Biochemist: The target is a Roadblock/LAMTOR2 domain-containing protein from Gammaproteobacteria, and the binder is a nanobody, numbered sequentially along its chain.

Target: MPANTELRDYADSAFGQHMENYAAIDLICLATSDGFPIVSRSLDRIHFELDTLAAASSTLHSVSNAVSKQILLKPFRVAFIESEKGNVAFVSLQLQQGEFVLTMSADESMNIGQLRVMISRLAEQISNNFH

Starting nanobody: QVQLVQSGGGLVQAGGSLRLSCAASVRLSSIFLIGWYRQAPGKQRELVADILDNGSIFYADSGKGRFTISRDNAKNTVYLQMNRLKPEDTAVYYCHAVPNEPGGEEAWGQGTQVTVSS

A model of the two together, with the target as the first chain:
């Protein structure tokens, strides 16, 4: 049995709630820091392969963490990708089940500051239940 | 640039109540998120509660069931009603807002001390 069944069910519900409240959010994904997907939600118009996204998120986390530790001597907390038609955020999560990466993308109607707040709020919501 | 002016706070006995106020320099409809953080001596600042522009409310576990966040759009003011206060609630409380406008900077209030005596 996956050790993360309760985490998956909780996160799935939280993802659904966030996406219902804010149409600008088009994808949310939770994966382990080594690239194993836990759960995701996306709008129908978003086409992606979950395993590919989880692996990309893991790689981004590792590289960002290495850069942060090399330059600032501190671990990675959050990274942003600004694109022409939207933004993506990645947040490191430390839970009792291990280390995870939370990914959230939104269209251009949600600016980077708003996206930072939304992903941090979701991250805290998950951490409060699985720390 | 959003400015936040706090009022309320002070000294109260355990079990008592306080209401914190945060007046914004702009209409609340132009604010994406507004709420409250607190910082106790020697601790990191932590989220207490906030309200999103769509009315969605979040409460951190530390005050859930005892604290109520609300807003008065006519007065551009957000309130934090704190009931059944505990000595552990002693902290400086900060109002926090994130504007809706792209490129808008988040804002912080000046802070107000809440002290709960046993």
């Amino acid at each position: 049995m996956p050790a993360n069944t309760e985490l998956r069910d909780y996160a799935d519900s939280a993802f659904g709630q966030h996406m219902e409240n804010y149409a600008a959010i088009d994808l949310i994904c939770l994966a382990t820091s080594d690239g194993f997907p836990i759960v995701s939600r996306s709008l129908d118009r978003i086409h992606f392969e979950l395993d590919t996204l989880a692996a990309a998120s893991s790689t981004l986390h590792s590289v960002s963490n290495a850069v942060s530790k090399q330059i600032l001597l501190k671990p990675f907390r959050v990274a942003f990708i600004e694109s022409e038609k939207g933004n993506v955020a990645f947040v490191s999560l430390q839970l009792q089940q291990g280390e995870f990466v939370l990914t959230m993308s939104a269209d251009e109607s949600m600016n980077i500051g708003q996206l930072r707040v939304m992903i941090s709020r979701l991250a805290e919501q998950i951490s409060n239940n699985f720390h | 640039q959003v400015q936040l002016v706090q009022s309320g706070g002070g000294l109260v006995q355990a079990g008592g109540s306080l209401r914190l106020s945060c007046a914004a320099s702009v209409r609340l409809s132009s604010i994406f998120l507004i709420g409250w953080y607190r910082q106790a001596p020697g601790k990191q600042r932590e989220l207490v509660a906030d309200i999103l522009d769509n009315g969605s409310i979040f409460y951190a576990d530390s005050g859930k069931g005892r604290f109520t966040i609300s807003r008065d759009n006519a007065k551009n003011t957000v309130y934090l009603q704190m009931n059944r206060l505990k000595p552990e609630d002693t902290a400086v409380y900060y109002c926090h807002a994130v504007p809706n406008e792209p490129g808008g900077e988040e804002a912080w209030g000046q802070g107000t001390q809440v002290t709960v005596s046993s």

How does it sit?

Structural biologist: All structures and binding effects here are computed, not measured. The nanobody lies against a largely helical surface. Its CDR1 residues Phe32 and Leu33, with CDR2's Leu52, cover the target's Tyr22, Val117 and Met118. In CDR2, Asp50 forms a salt bridge with target Arg121, while CDR3 reaches target Asn111 and Gln114.

Biochemist: What happens with Asp53 to Tyr in CDR2 and Asn100 to Ser in CDR3?

Structural biologist: The variant is predicted to bind more weakly. Asp53 hydrogen-bonds to target Tyr22, and Asn100 to target Asn111 and Gln114. Changing these polar partners may disturb those bonds, but the variant cannot be placed reliably, and neither mutation is isolated.

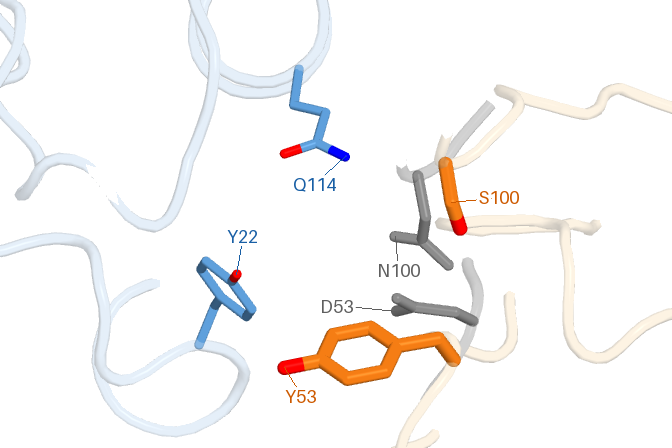
Asp53 to Tyr and Asn100 to Ser near target Tyr22 and Gln114, with old side chains gray, new ones orange and target residues blue. Dashes in these pictures mark polar contacts in a single prediction; the text follows the consensus of the predictions, so the two can differ.

Biochemist: And Ser56 to Leu, in CDR2?

Structural biologist: It underperforms in silico. Ser56 only grazes target Asn21 and Arg121. With leucine the binding position becomes uncertain, so the contacts offer no explanation.

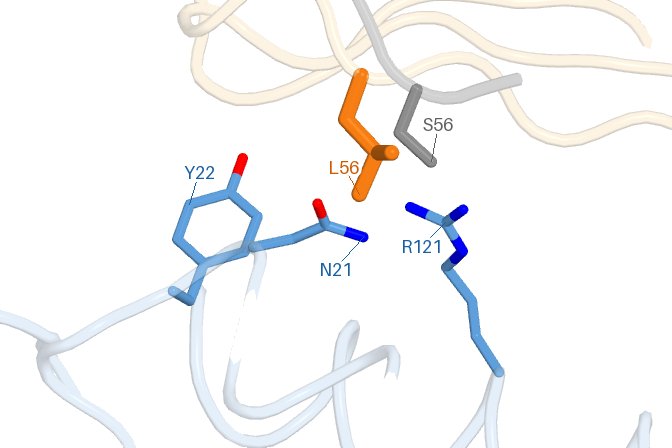
Ser56 to Leu beside target Asn21, Tyr22 and Arg121.

Biochemist: Phe32 to Ser, with Pro102 to Asn in CDR3?

Structural biologist: The predicted effect is negative. Phe32 rests against target Tyr22, Gln114 and Met118, whereas Pro102 just brushes target Asn111. No dependable pose emerges. Losing the ring plausibly removes hydrophobic burial, though replacing proline could also loosen the loop.

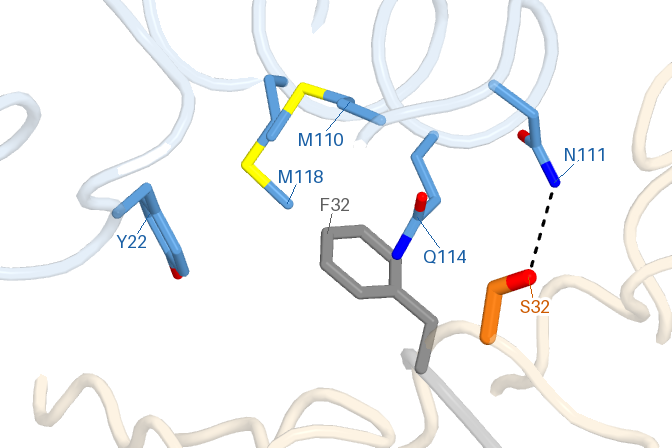
Phe32 to Ser near target Tyr22, Gln114 and Met118.

Biochemist: What about Glu105 to Ala in CDR3?

Structural biologist: It is predicted to be tolerated, with no clear change. Neither side chain keeps in contact with the target, so this charge seems dispensable. The starting design remains the incumbent, our best so far.

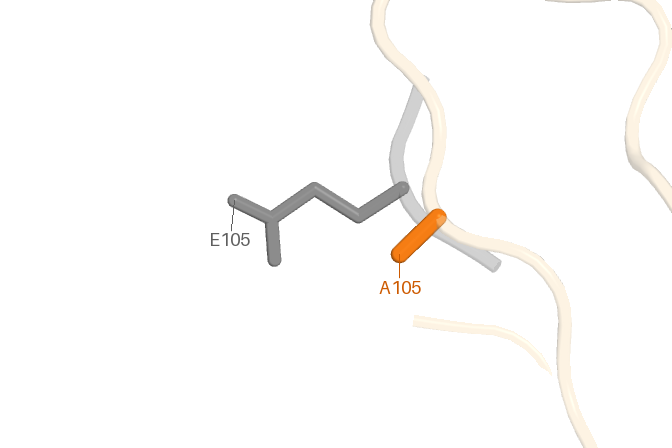
Glu105 to Ala, with no target residue close enough to be drawn.

Biochemist: Leu52 to Ile?

Structural biologist: That is predicted to be damaging. Leucine touches target Tyr22, Met118 and Arg121; isoleucine retains only Tyr22. They are equal in size, but isoleucine branches nearer the backbone, which probably fits this spot less well.

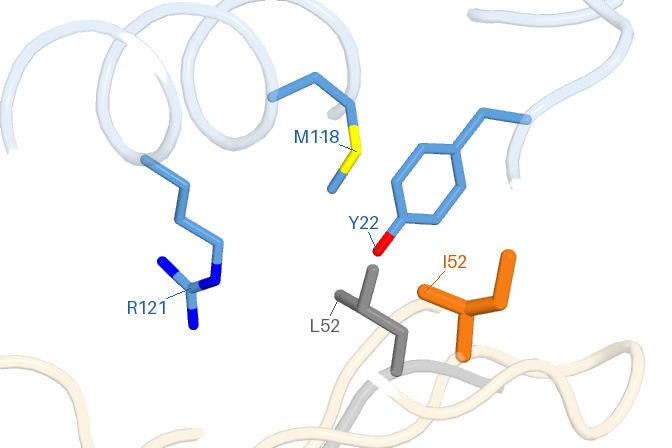
Leu52 to Ile among target Tyr22, Met118 and Arg121.

Biochemist: Phe32 to Ile, together with Ile57 to Thr and Phe58 to Thr in CDR2?

Structural biologist: This variant underperforms in silico. It gives up the ring at 32 and two hydrophobic residues that lightly touch target Arg121. Less nonpolar surface could be the reason, but its placement is unresolved and no mutation can be singled out.

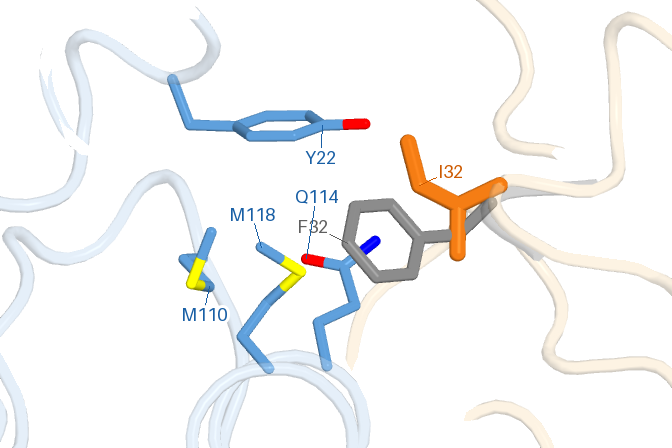
Phe32 to Ile, laid onto the earlier design's pose, near target Tyr22, Gln114 and Met118.

Biochemist: Asn54 to Gln in CDR2, Phe58 to Leu, and Gly103 to Ala in CDR3?

Structural biologist: The combination is predicted to bind more tightly and becomes the incumbent. Gln54 keeps the hydrogen bond to target Asn21's backbone and the contact with Tyr22, and now also leans on Asn21. Where Phe58 skimmed the target, Leu58 settles against its Arg121, Glu124 and Gln125, perhaps because a flexible aliphatic group suits their long side chains. Ala103 loses glycine's faint touch on target Asn111. Elsewhere, Phe32 gains target Val117 and Ser56 bonds to target Arg121, although Asn100 loses a bond to target Gln114. The credit belongs to the set.

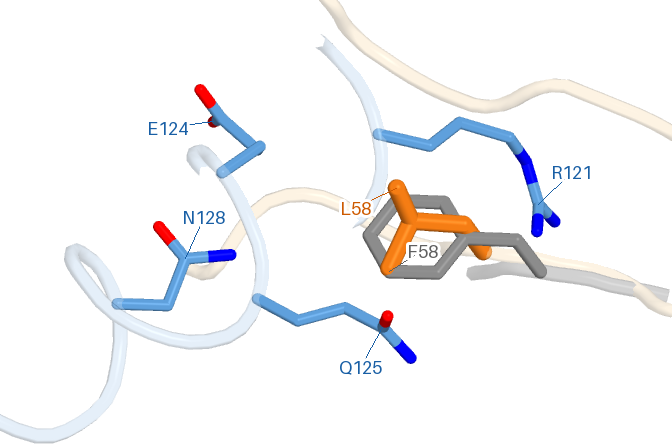
Phe58 to Leu beside target Arg121, Glu124, Gln125 and Asn128.

Biochemist: Leu33 to Tyr?

Structural biologist: This mutation is predicted to be advantageous and is carried forward. Both side chains lie against target Val117. The broader ring may cover that nonpolar patch more fully, though no new partner appears to explain the gain.

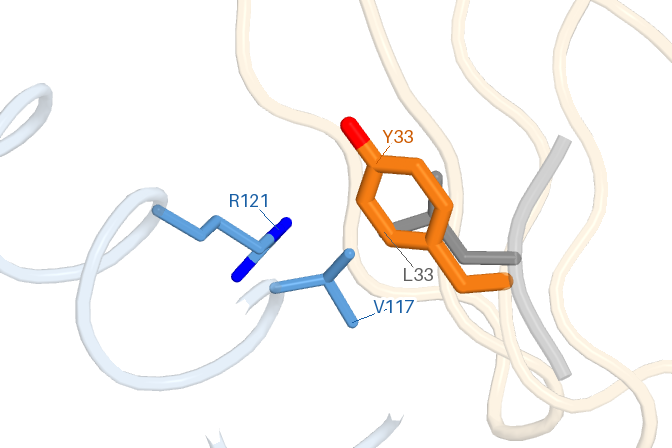
Leu33 to Tyr near target Val117 and Arg121.

Biochemist: Ser56 to Leu again, now with Asn100 to Lys?

Structural biologist: The pair outperforms the incumbent in silico and replaces it. Position 56 trades hydrogen bonds to target Arg121 for packing against target Gln17 and His18. Lys100 keeps the backbone bond to target Gln114 and adds one to Asn111. Tyr33 now reaches target Arg121 and Ala103 meets target Asn111, while Gln54 shifts its bonding from target Asn21 to Tyr22 and Leu58 lets go of target Glu124. Since Leu56 alone was unfavorable in the starting design, its value may depend on the other mutations, or Lys100 may supply the gain.

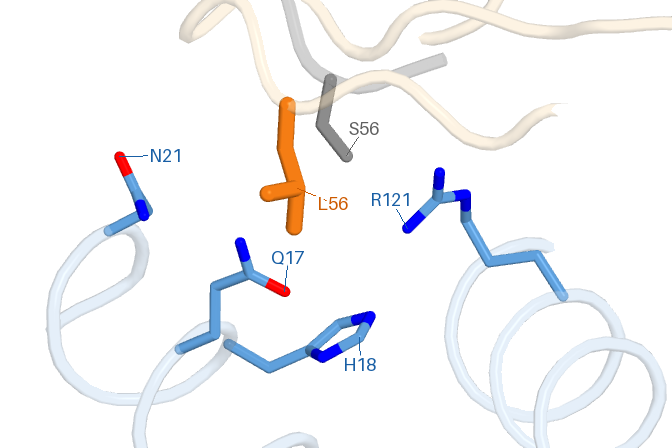
Ser56 to Leu near target Gln17, His18, Asn21 and Arg121.

Biochemist: Phe32 to Tyr and Leu52 to Arg?

Structural biologist: The predicted effect is strongly negative. Both original residues sit against target Tyr22 and Met118. The mutations bring a hydroxyl and a positive charge into that nonpolar cluster, next to target Arg121. Either might be disruptive, but the modelled complex is too uncertain to say.

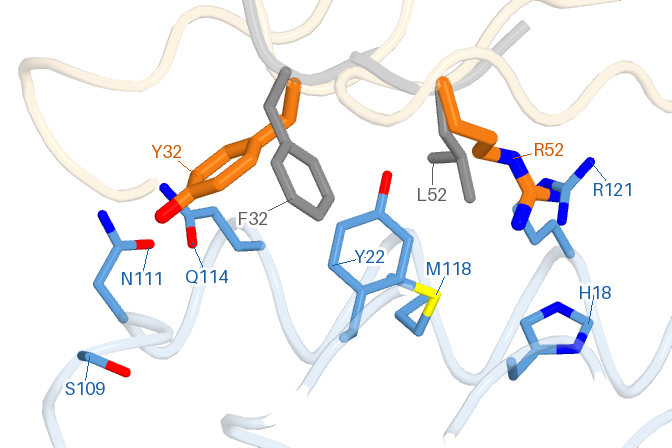
Phe32 to Tyr and Leu52 to Arg, laid onto the earlier design's pose, near target Tyr22, Met118 and Arg121.

Biochemist: Leu52 to Ile with Leu56 to Ile?

Structural biologist: This variant is predicted to bind much more weakly. Ile52 keeps leucine's partners this time, but Ile56 moves from target Gln17 and His18 to Asn21 and Tyr22. Phe32 and Asp53 both lose target Tyr22, and Tyr33 loses target Arg121. The changed branching may upset the fit of neighboring residues.

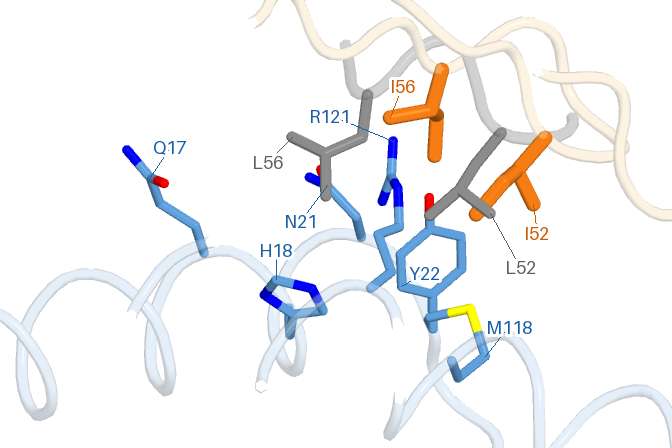
Leu52 to Ile and Leu56 to Ile near target Gln17, His18, Asn21, Tyr22 and Met118.

Biochemist: Gln54 to Asp, Lys100 to Asn, and Glu101 to Lys in CDR3?

Structural biologist: Together they underperform by a wide margin in silico. Asp54 adds hydrogen bonds around target Asn21 and Tyr22, but Asn100 lacks the backbone bond to target Gln114, Lys101 drops a faint contact with target Asn111, and Tyr33 leaves target Arg121. Extra hydrogen bonds need not pay off, since charged groups are costly to strip of water. The cause remains unassigned.

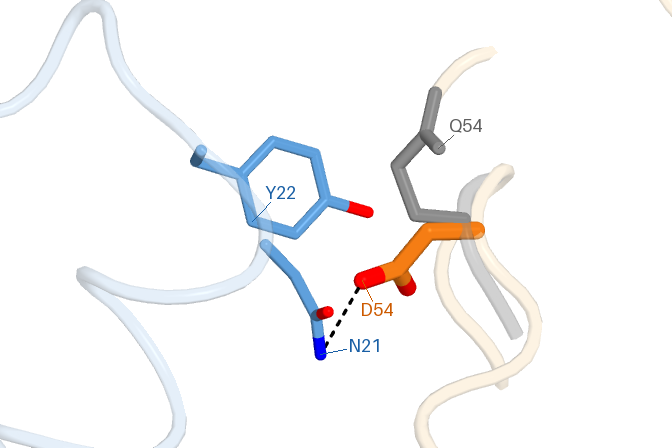
Gln54 to Asp beside target Asn21 and Tyr22.

Biochemist: Asp50 to Ile?

Structural biologist: It is predicted to be severely damaging. Isoleucine cannot form the salt bridge with target Arg121, and the nanobody no longer has a credible placement. As this is a lone mutation, it suggests that the charge pair anchors the interface.

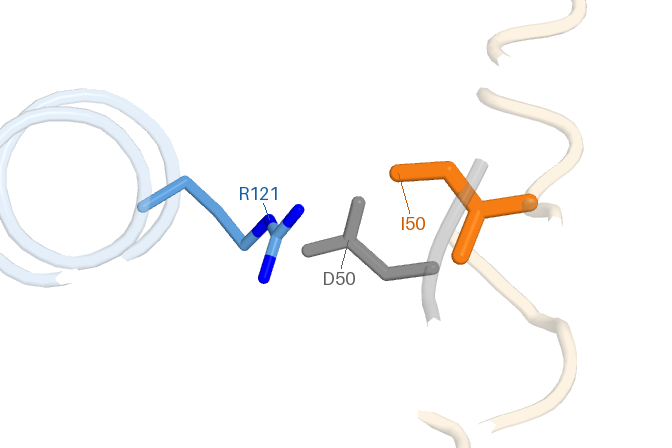
Asp50 to Ile beside target Arg121.

Biochemist: Leu56 to Arg, Leu58 to Phe and Lys100 to Leu?

Structural biologist: Far weaker binding is predicted. Arg56 leaves target Gln17 and His18 for Asn21 and a backbone bond to Arg121, bringing like charges near each other. Phe58 touches target Arg121 and Glu124 as well as Gln125, while Leu100 loses the bond to target Asn111. Tyr33 again parts from target Arg121. These losses may outweigh the added contacts, but the mutations cannot be separated.

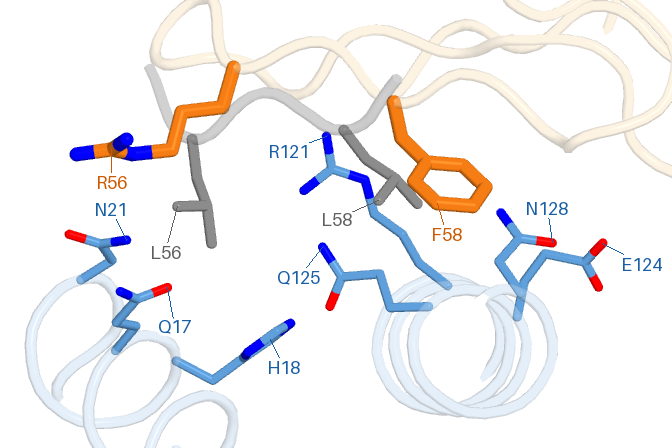
Leu56 to Arg and Leu58 to Phe near target Gln17, His18, Asn21, Arg121 and Gln125.

Biochemist: Phe32 to Leu, Asp50 to Glu and Gln54 to Glu?

Structural biologist: The variant falls far short of the incumbent in silico. It removes the ring from the hydrophobic cluster, lengthens the acid facing target Arg121, and puts a charge beside target Tyr22. Each looks conservative, yet together they leave no trustworthy pose to interpret.

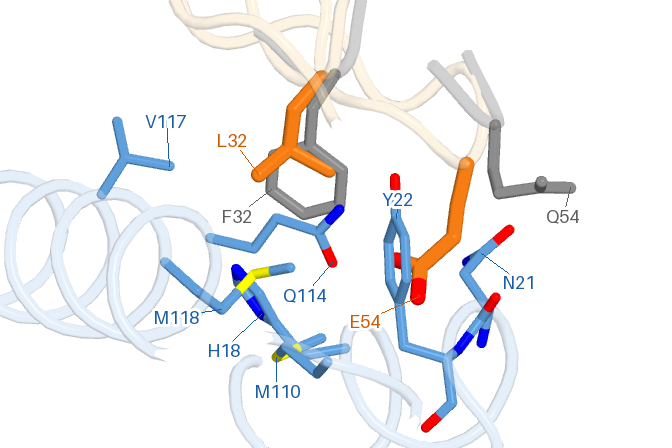
Phe32 to Leu and Gln54 to Glu, laid onto the earlier design's pose, near target Asn21, Tyr22, Val117 and Met118.

Biochemist: Which design is best overall?

Structural biologist: The one carrying Tyr33, Gln54, Leu56, Leu58, Lys100 and Ala103. It is predicted to bind far more tightly than the start, with a confidently modelled interface.

Final nanobody: QVQLVQSGGGLVQAGGSLRLSCAASVRLSSIFYIGWYRQAPGKQRELVADILDQGLILYADSGKGRFTISRDNAKNTVYLQMNRLKPEDTAVYYCHAVPKEPAGEEAWGQGTQVTVSS

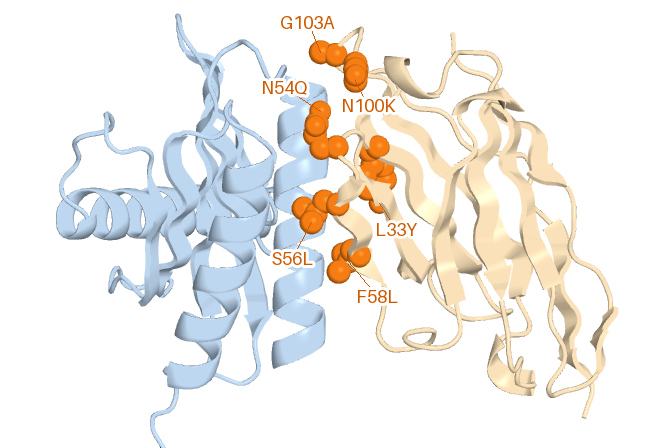
The final complex, with the target pale blue, the nanobody pale orange and side chains that differ from the start as orange spheres.

Biochemist: What does this target want from a binder?

Structural biologist: The predictions favor a hydrophobic center, with Phe32, Tyr33 and Leu52 covering target Tyr22, Val117 and Met118, beside Asp50 paired with target Arg121. Single mutations support the short acid at 50, leucine at 52 and the aromatic ring at 33. Evidence for Phe32 comes from combinations.

Around that center, they favor Asp53 and Gln54 bonding to target Tyr22, leucines at 56 and 58 against the helices, and the backbone at 100 bonding to target Asn111 and Gln114, though these preferences are less certain and may depend on context. The final model also pairs Glu106 with target Arg116.

They disfavor removing the acid at 50 or putting isoleucine at 52, and, more tentatively, replacing Phe32 or adding positive charge near target Arg121.